Engineer: The target is a BON domain-containing protein from Burkholderiales: MPPRLPTRSPYLMAAACTLLLATAAHAGTVTDGQWTPSGCGAAPQAPQLDLSNADRYNRGVEAVNTYRQAIRPYLDCVVKEANGDIQVIGQSATAAQQAAKVANEKIQADVKTAQEKFK

The starting design is a 71-residue minibinder: DQEELIKIFKELNERFQSAFKAIKNQLKKLADALDDEEGEEYAEQSLQQIKQNYQKHQQKQQKQLEELESQ

In silico complex, binder last:
Amino acid sequence: MPPRLPTRSPYLMAAACTLLLATAAHAGTVTDGQWTPSGCGAAPQAPQLDLSNADRYNRGVEAVNTYRQAIRPYLDCVVKEANGDIQVIGQSATAAQQAAKVANEKIQADVKTAQEKFK
Amino acid sequence: DQEELIKIFKELNERFQSAFKAIKNQLKKLADALDDEEGEEYAEQSLQQIKQNYQKHQQKQQKQLEELESQ
């Protein structure tokens, strides 16, 4: 008999891991109380300025303008990702509370039924 | 156990609050880096919208905790 192909578990786990990695590109991470986006690319860096003569001053102004133009779309991306994270975390926390409440109510009902049965 | 359930609800609320505070701090850092009045106004407006979304969910979580504590 030919060996069976695994049709579900390994491929589903690999696909789930891949999907989570793609989803993580749209969700930030919290490390040491610091939230950072994951799907917005590199944060723009402030230019190093050399303002020692008129030519260097003019290039400095151009560098600052370029930096500010890069910050705008980066901030837009960060705001969008942060709002999505709040939505997902908020919904998940509320759902976890409700699930824990329902589970506790069932336990209490089952215990009460058993107590009545053994009277 | 109701005491353990209260502990879980409080922990979830605290973790959500910590995530919001971390997000707020990052947005403030970006707004400071803009040094641009229109960009800072956009960041502040965006933070207010995010805060309202946080408060909407936080209020639901707090209400469920209060209902649990009243039992």

Where does it sit?

Analyst: Its two helices lie along a helical stretch of the target, from about I71 to N104, and also reach the target's Q34 and W35. All structures and binding outcomes here are computer predictions, not measurements. Mutated residues are the binder's, and the partners they touch are the target's. Each candidate is compared with the reference, the best design so far.

Engineer: D35 in the loop grazes R68, and Y54 grazes I86. What happens to binding with D35->V + Y54->D?

Analyst: It likely drops sharply, and no reliable pose emerges. Removing a charge near R68 or adding one near the hydrophobic I86 could be responsible.

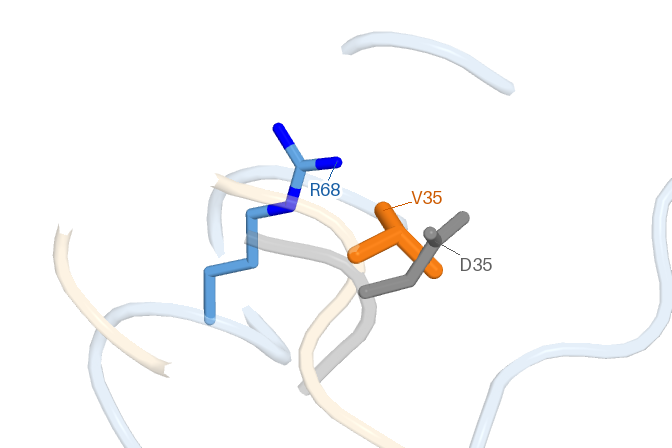
D35->V beside target R68, with old side chains gray, new ones orange and target residues blue. Only one of the repeated predictions is pictured each time, with dashes for its possible hydrogen bonds; the description keeps to bonds found in a majority of the models.

Engineer: F16 packs against I86, I89 and G90, while D36 has no stable partner. Would F16->M + D36->E be a gain or a loss?

Analyst: A predicted loss. M16 keeps only I89, and E36 finds nothing. Glycine leaves room on a helix surface, which a flat ring may cover better than methionine.

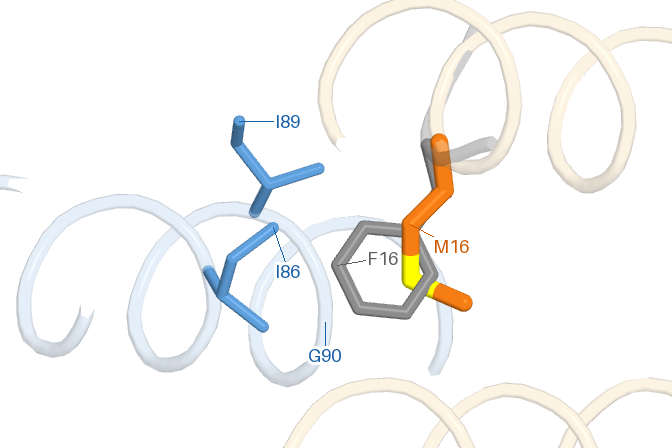
F16->M with target I86, I89 and G90.

Engineer: A19 just brushes I89. Assess whether A19->G + D36->R is likely to gain or lose affinity.

Analyst: Likely to lose it. Neither new residue holds a contact, so the interface explains little, though glycine may loosen the first helix.

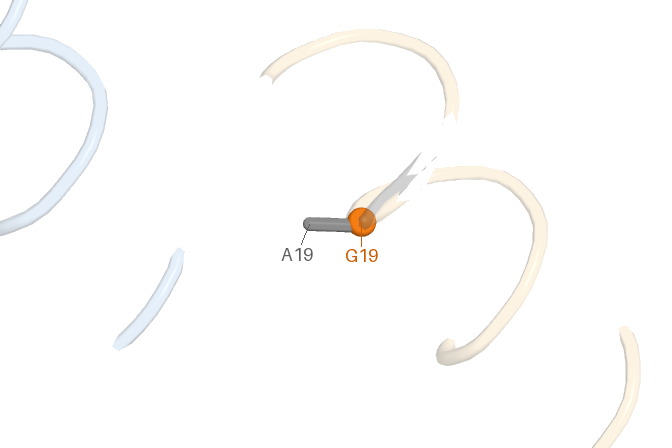
A19->G, with the old binder overlaid on the new pose and no target residue near enough to draw.

Engineer: L30 rests on Y74, L75 and V78, and A33 hardly reaches Y67. How does binding respond to L30->D + A33->M?

Analyst: It likely goes up, and this becomes the reference. D30 retains only L75, but M33 packs against I71 and Y74. The longer side chain plausibly fills hydrophobic space that alanine leaves open, although the two effects cannot be separated.

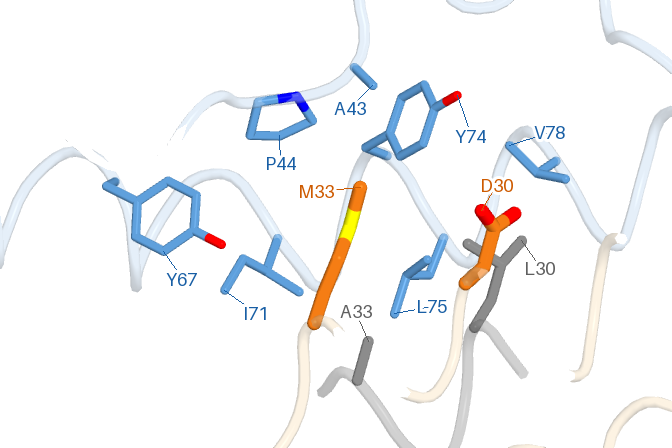
A33->M and L30->D with target Y67, I71, Y74, L75 and V78.

Engineer: Now D30 touches L75, and L34 lies against I71 and L75. Is D30->P + L34->G a gain or a loss?

Analyst: A large predicted loss. Both positions let go of the target. Proline probably disrupts the helix, while glycine leaves the hydrophobic patch uncovered.

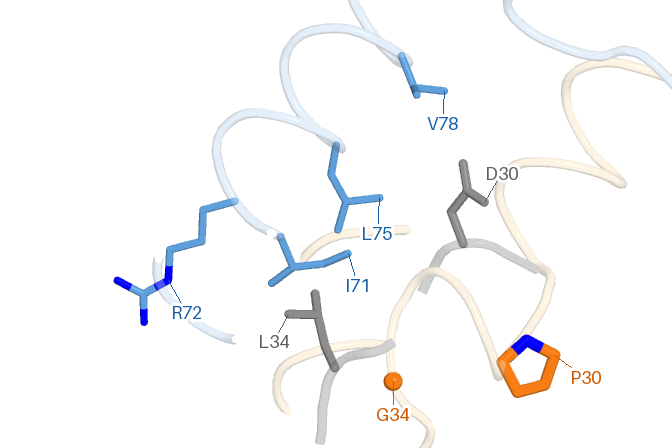
L34->G and D30->P with target I71, R72, L75 and V78.

Engineer: F9 packs against Q97, and E38 forms a salt bridge with R72. Is F9->Y + E38->M likely to gain or lose affinity?

Analyst: Likely neither, so the reference stays. Y9 adds a hydrogen bond to the Q97 backbone, while M38 gives up the salt bridge. The two may offset each other.

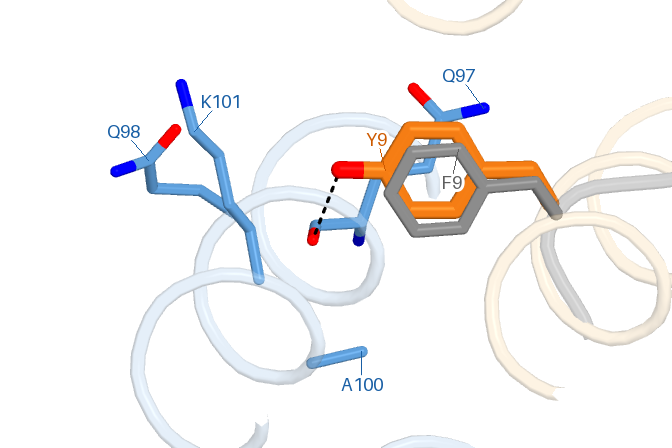
F9->Y with target Q97, Q98, A100 and K101.

Engineer: F20 contacts I86, and D30 contacts L75. What does F20->M + D30->I do to binding?

Analyst: It likely goes down. M20 still meets I86, and I30 covers Y74, L75 and V78, but the binder's M33 loses Y74. A hydrophobic residue at 30 may compete with M33, or the ring at 20 may be missed.

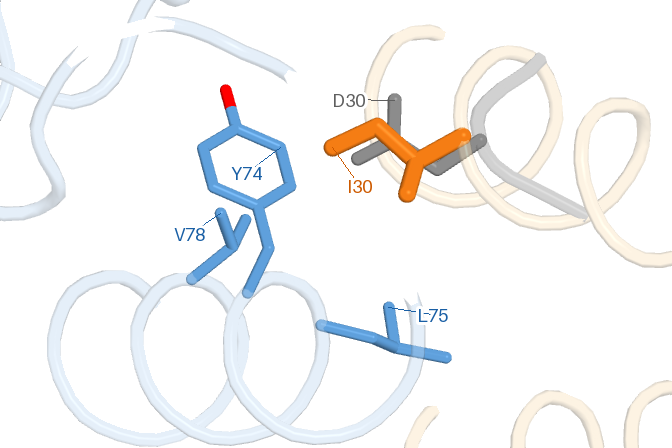
D30->I with target Y74, L75 and V78.

Engineer: M33 sits on I71 and Y74, and L34 on I71 and L75. Gain or loss for M33->H + L34->Y?

Analyst: A loss is predicted. H33 only skims the surface, and Y34 packs against R72 and L75. Neither holds I71, suggesting these rings fit poorly there.

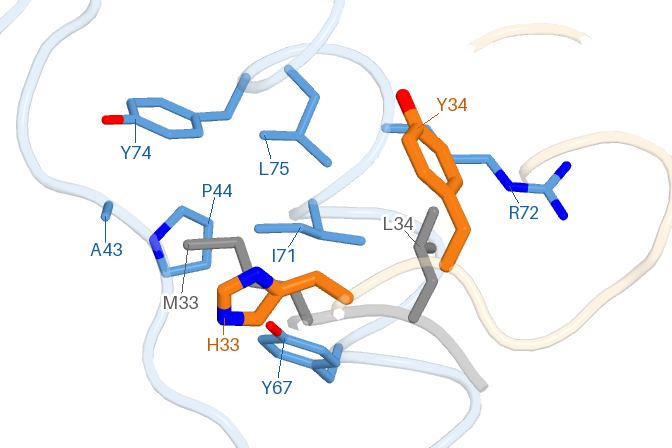
M33->H and L34->Y with target Y67, I71, R72, Y74 and L75.

Engineer: L12 packs against A96 and Q97, and A19 brushes I89. Assess the affinity of L12->I + A19->D.

Analyst: It is likely to gain, and both mutations enter the reference. I12 keeps those partners and adds L20 and A93, while D19 only grazes V30 and I89. Isoleucine's branching may fit this surface better, but neither mutation appears alone.

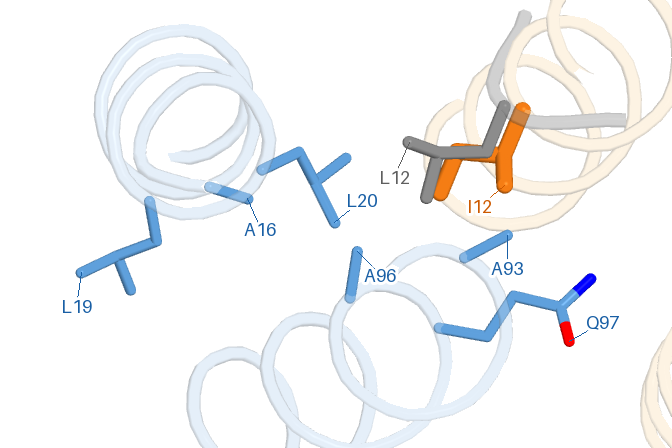
L12->I with target L20, A93, A96 and Q97.

Engineer: L27 now rests on V79, and L34 still covers I71 and L75. What happens with L27->D + L34->H?

Analyst: Predicted binding falls steeply, with no dependable pose. Both mutations put polar groups against hydrophobic residues, where shedding water is probably costly.

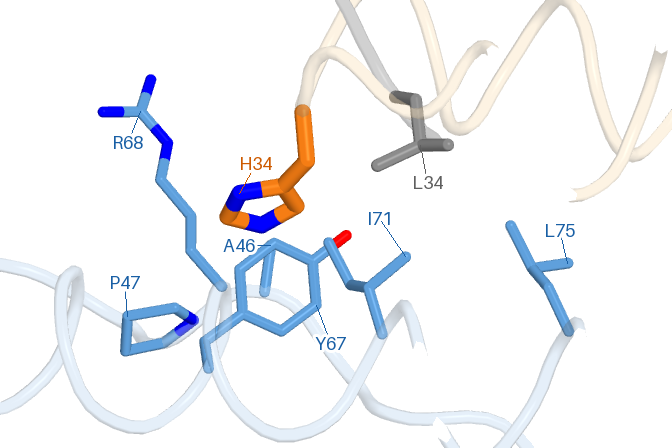
L34->H overlaid on the reference pose, near target Y67, R68, I71 and L75.

Engineer: I8 lightly touches A16 and A100, and R15 has no lasting contact. Would I8->L + R15->K help or hurt?

Analyst: Neither, by prediction. L8 grazes A100 and K15 stays free, as one might expect of conservative changes at the interface's edge.

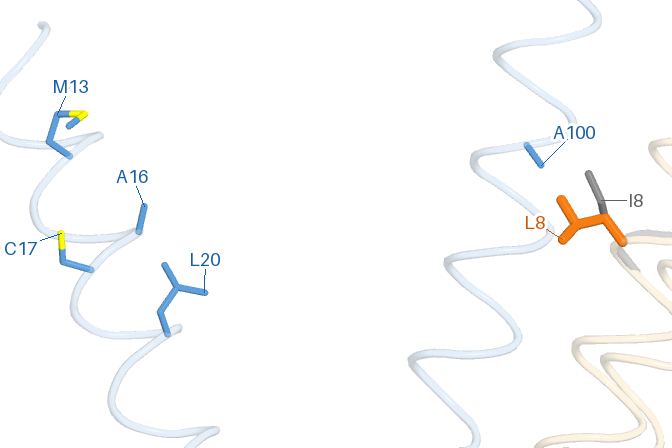
I8->L with target M13, A16, L20 and A100.

Engineer: A22 touches Q34. Q61 packs against A93 and Q97, with a backbone hydrogen bond to the latter. Is A22->S + Q61->F likely to gain or lose affinity?

Analyst: Likely to lose a great deal. S22 hydrogen-bonds to the backbone of G33 and W35, while F61 leaves Q97 for G90, A93 and T94. The rigid ring may be too bulky to sit where glutamine does.

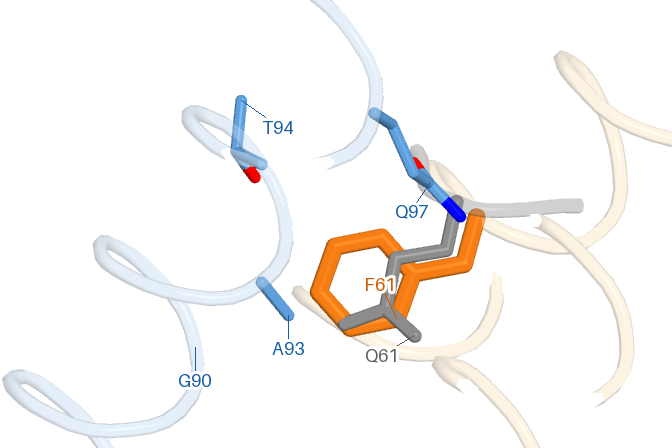
Q61->F with target G90, A93, T94 and Q97.

Engineer: I12 contacts L20, A93, A96 and Q97, and I50 contacts I86. Where does binding go with I12->G + I50->L?

Analyst: It likely stays put. G12 loses every contact, while L50 spreads across A82, N83 and I86. Leucine may compensate, or position 12 may matter less than its contacts suggest.

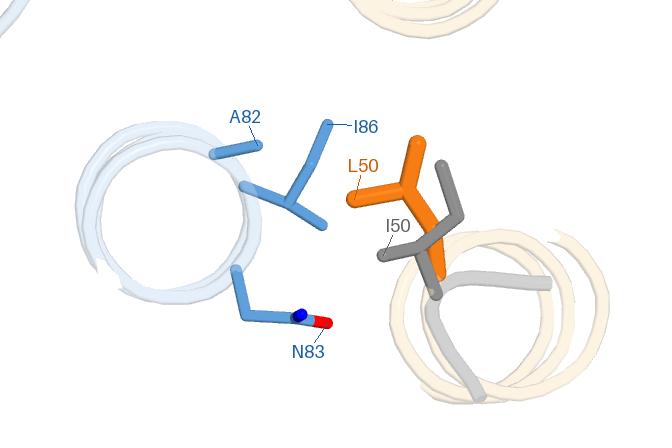
I50->L with target A82, N83 and I86.

Engineer: D30 now only skims Y74, L75 and V78, and Q61 holds A93 and Q97. Is D30->L + Q61->F a gain or a loss?

Analyst: A heavy predicted loss. L30 packs against all three, but the binder's M33 loses Y74 and L75. F61 scarcely reaches Q97, and the binder's N13 loses its hydrogen bond there. Two steep drops sharing F61 make it the main suspect.

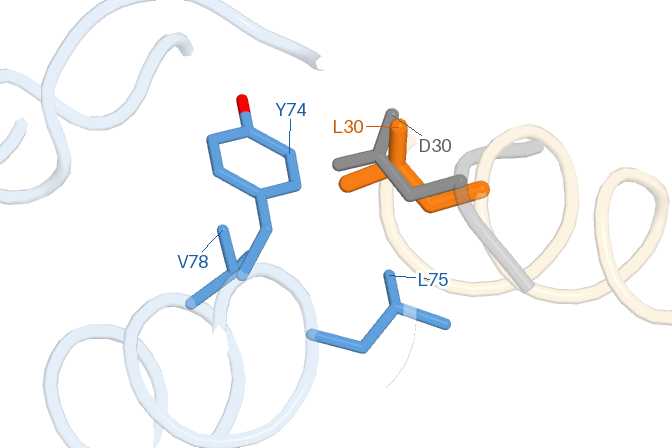
D30->L with target Y74, L75 and V78.

Engineer: Take I12, on its patch around A96, and the lightly engaged D30. Assess I12->Q + D30->E.

Analyst: Likely to lose affinity, despite new hydrogen bonds from Q12 to Q97 and from E30 to Y74. Q12 gives up L20 and A96, and the binder's M33 loses L75. Since glycine at 12 is tolerated in another pairing, polar burial or crowding at 30 may matter more than lost packing at 12.

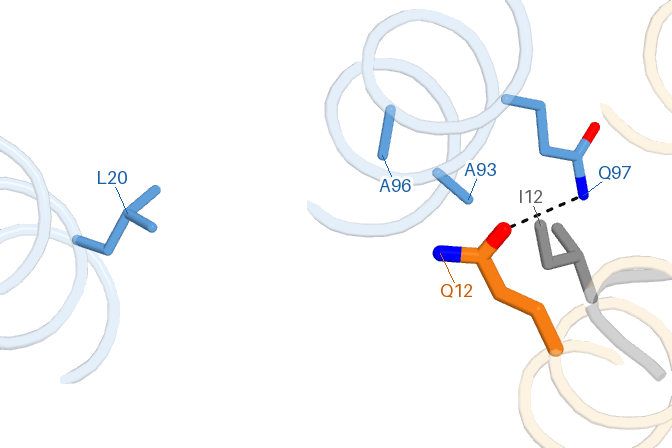
I12->Q with target L20, A93, A96 and Q97.

Engineer: L5 packs against A100, K101 and N104. Y42 lies on R72 and L75 and hydrogen-bonds to D76 and the backbone of L75 and D76. What happens with L5->Y + Y42->I?

Analyst: Binding likely goes far down. Y5 keeps its partners and adds a hydrogen bond to the K101 backbone, but I42 retains only R72. Losing tyrosine's reach and hydroxyl at 42 is the likelier cause.

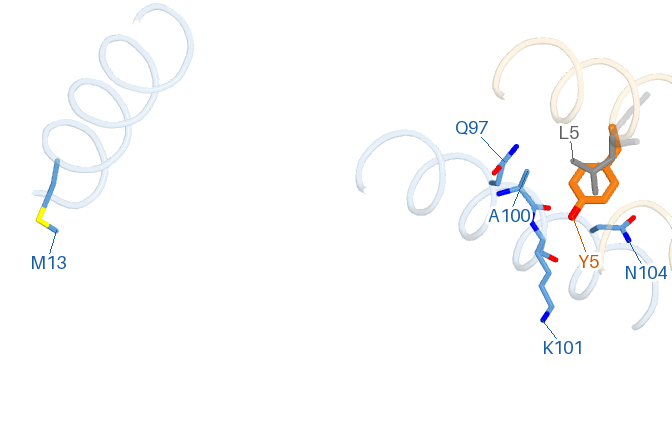
L5->Y with target M13, Q97, A100, K101 and N104.

Engineer: D1 forms a salt bridge with R8. N53 touches I86 and hydrogen-bonds to the N83 backbone. Gain or loss for D1->T + N53->R?

Analyst: Neither is predicted. T1 loses the bridge, while R53 keeps I86 and hydrogen-bonds to N83 and Q87. The longer polar side chain may make up the difference.

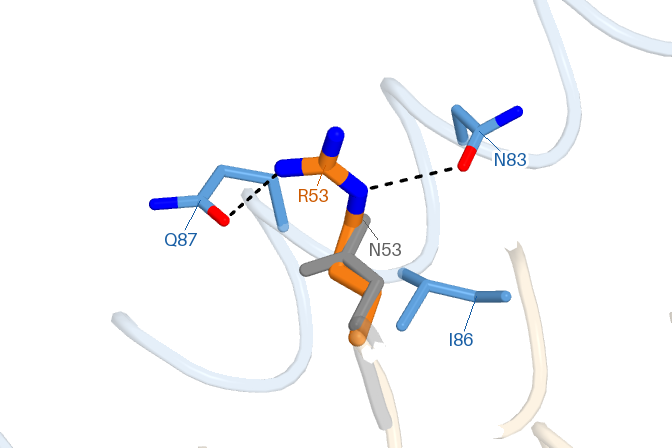
N53->R with target N83, I86 and Q87.

Engineer: M33 covers P44, I71, Y74 and L75, and Q61 meets A93 and Q97. Assess M33->Q + Q61->L.

Analyst: Affinity probably holds. Q33 keeps I71 and hydrogen-bonds to Y67, and L61 packs against A93, T94 and Q97. Position 61 thus seems able to spare its hydrogen bond, pointing to size or shape as phenylalanine's problem.

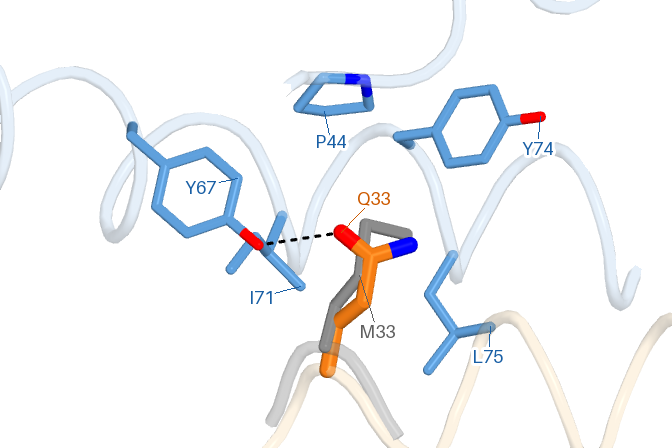
M33->Q with target P44, Y67, I71, Y74 and L75.

Engineer: D1 pairs with R8, and F16 covers I86, I89 and G90. What becomes of binding with D1->E + F16->N?

Analyst: It likely goes down. E1 trades R8 for a hydrogen bond to Q108, and N16 touches only A93. As with methionine, replacing the ring uncovers I86 and G90, which probably explains the decline.

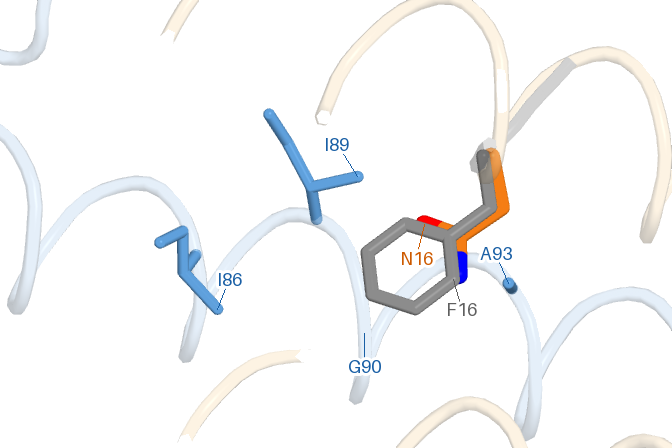
F16->N with target I86, I89, G90 and A93.

Engineer: Which design is best overall?

Analyst: The one carrying L12->I + A19->D + L30->D + A33->M. It is predicted to bind better than the start, with a confidently modelled interface: DQEELIKIFKEINERFQSDFKAIKNQLKKDADMLDDEEGEEYAEQSLQQIKQNYQKHQQKQQKQLEELESQ

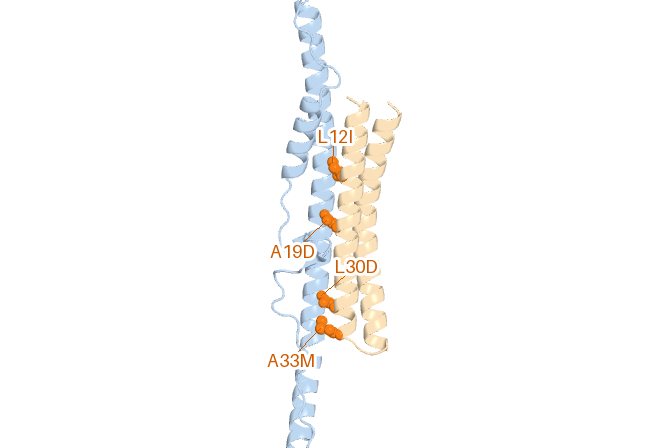
The final complex, with the target pale blue, the binder pale orange and side chains changed from the start as orange spheres.

Engineer: What does this target want from a binder?

Analyst: The predictions favor hydrophobic cover along its helical face, though paired mutations leave individual credit uncertain. That means an aromatic ring at binder position 16 over I86, I89 and G90, with F20 and I23 nearby, and leucines at 27 and 34 against V79, I71 and L75. Position 33 suits a long, flexible side chain reaching I71, with the short aspartate beside it at 30. Isoleucine fits at 12 but seems dispensable.

They also favor tyrosine at 42, hydrogen-bonding around D76, and glutamine or leucine at 61 beside Q97. They disfavor phenylalanine at 61, proline or glycine near the end of the first helix, and polar replacements at 16, 27 and 34. Extra hydrogen bonds alone do not reliably improve predicted binding.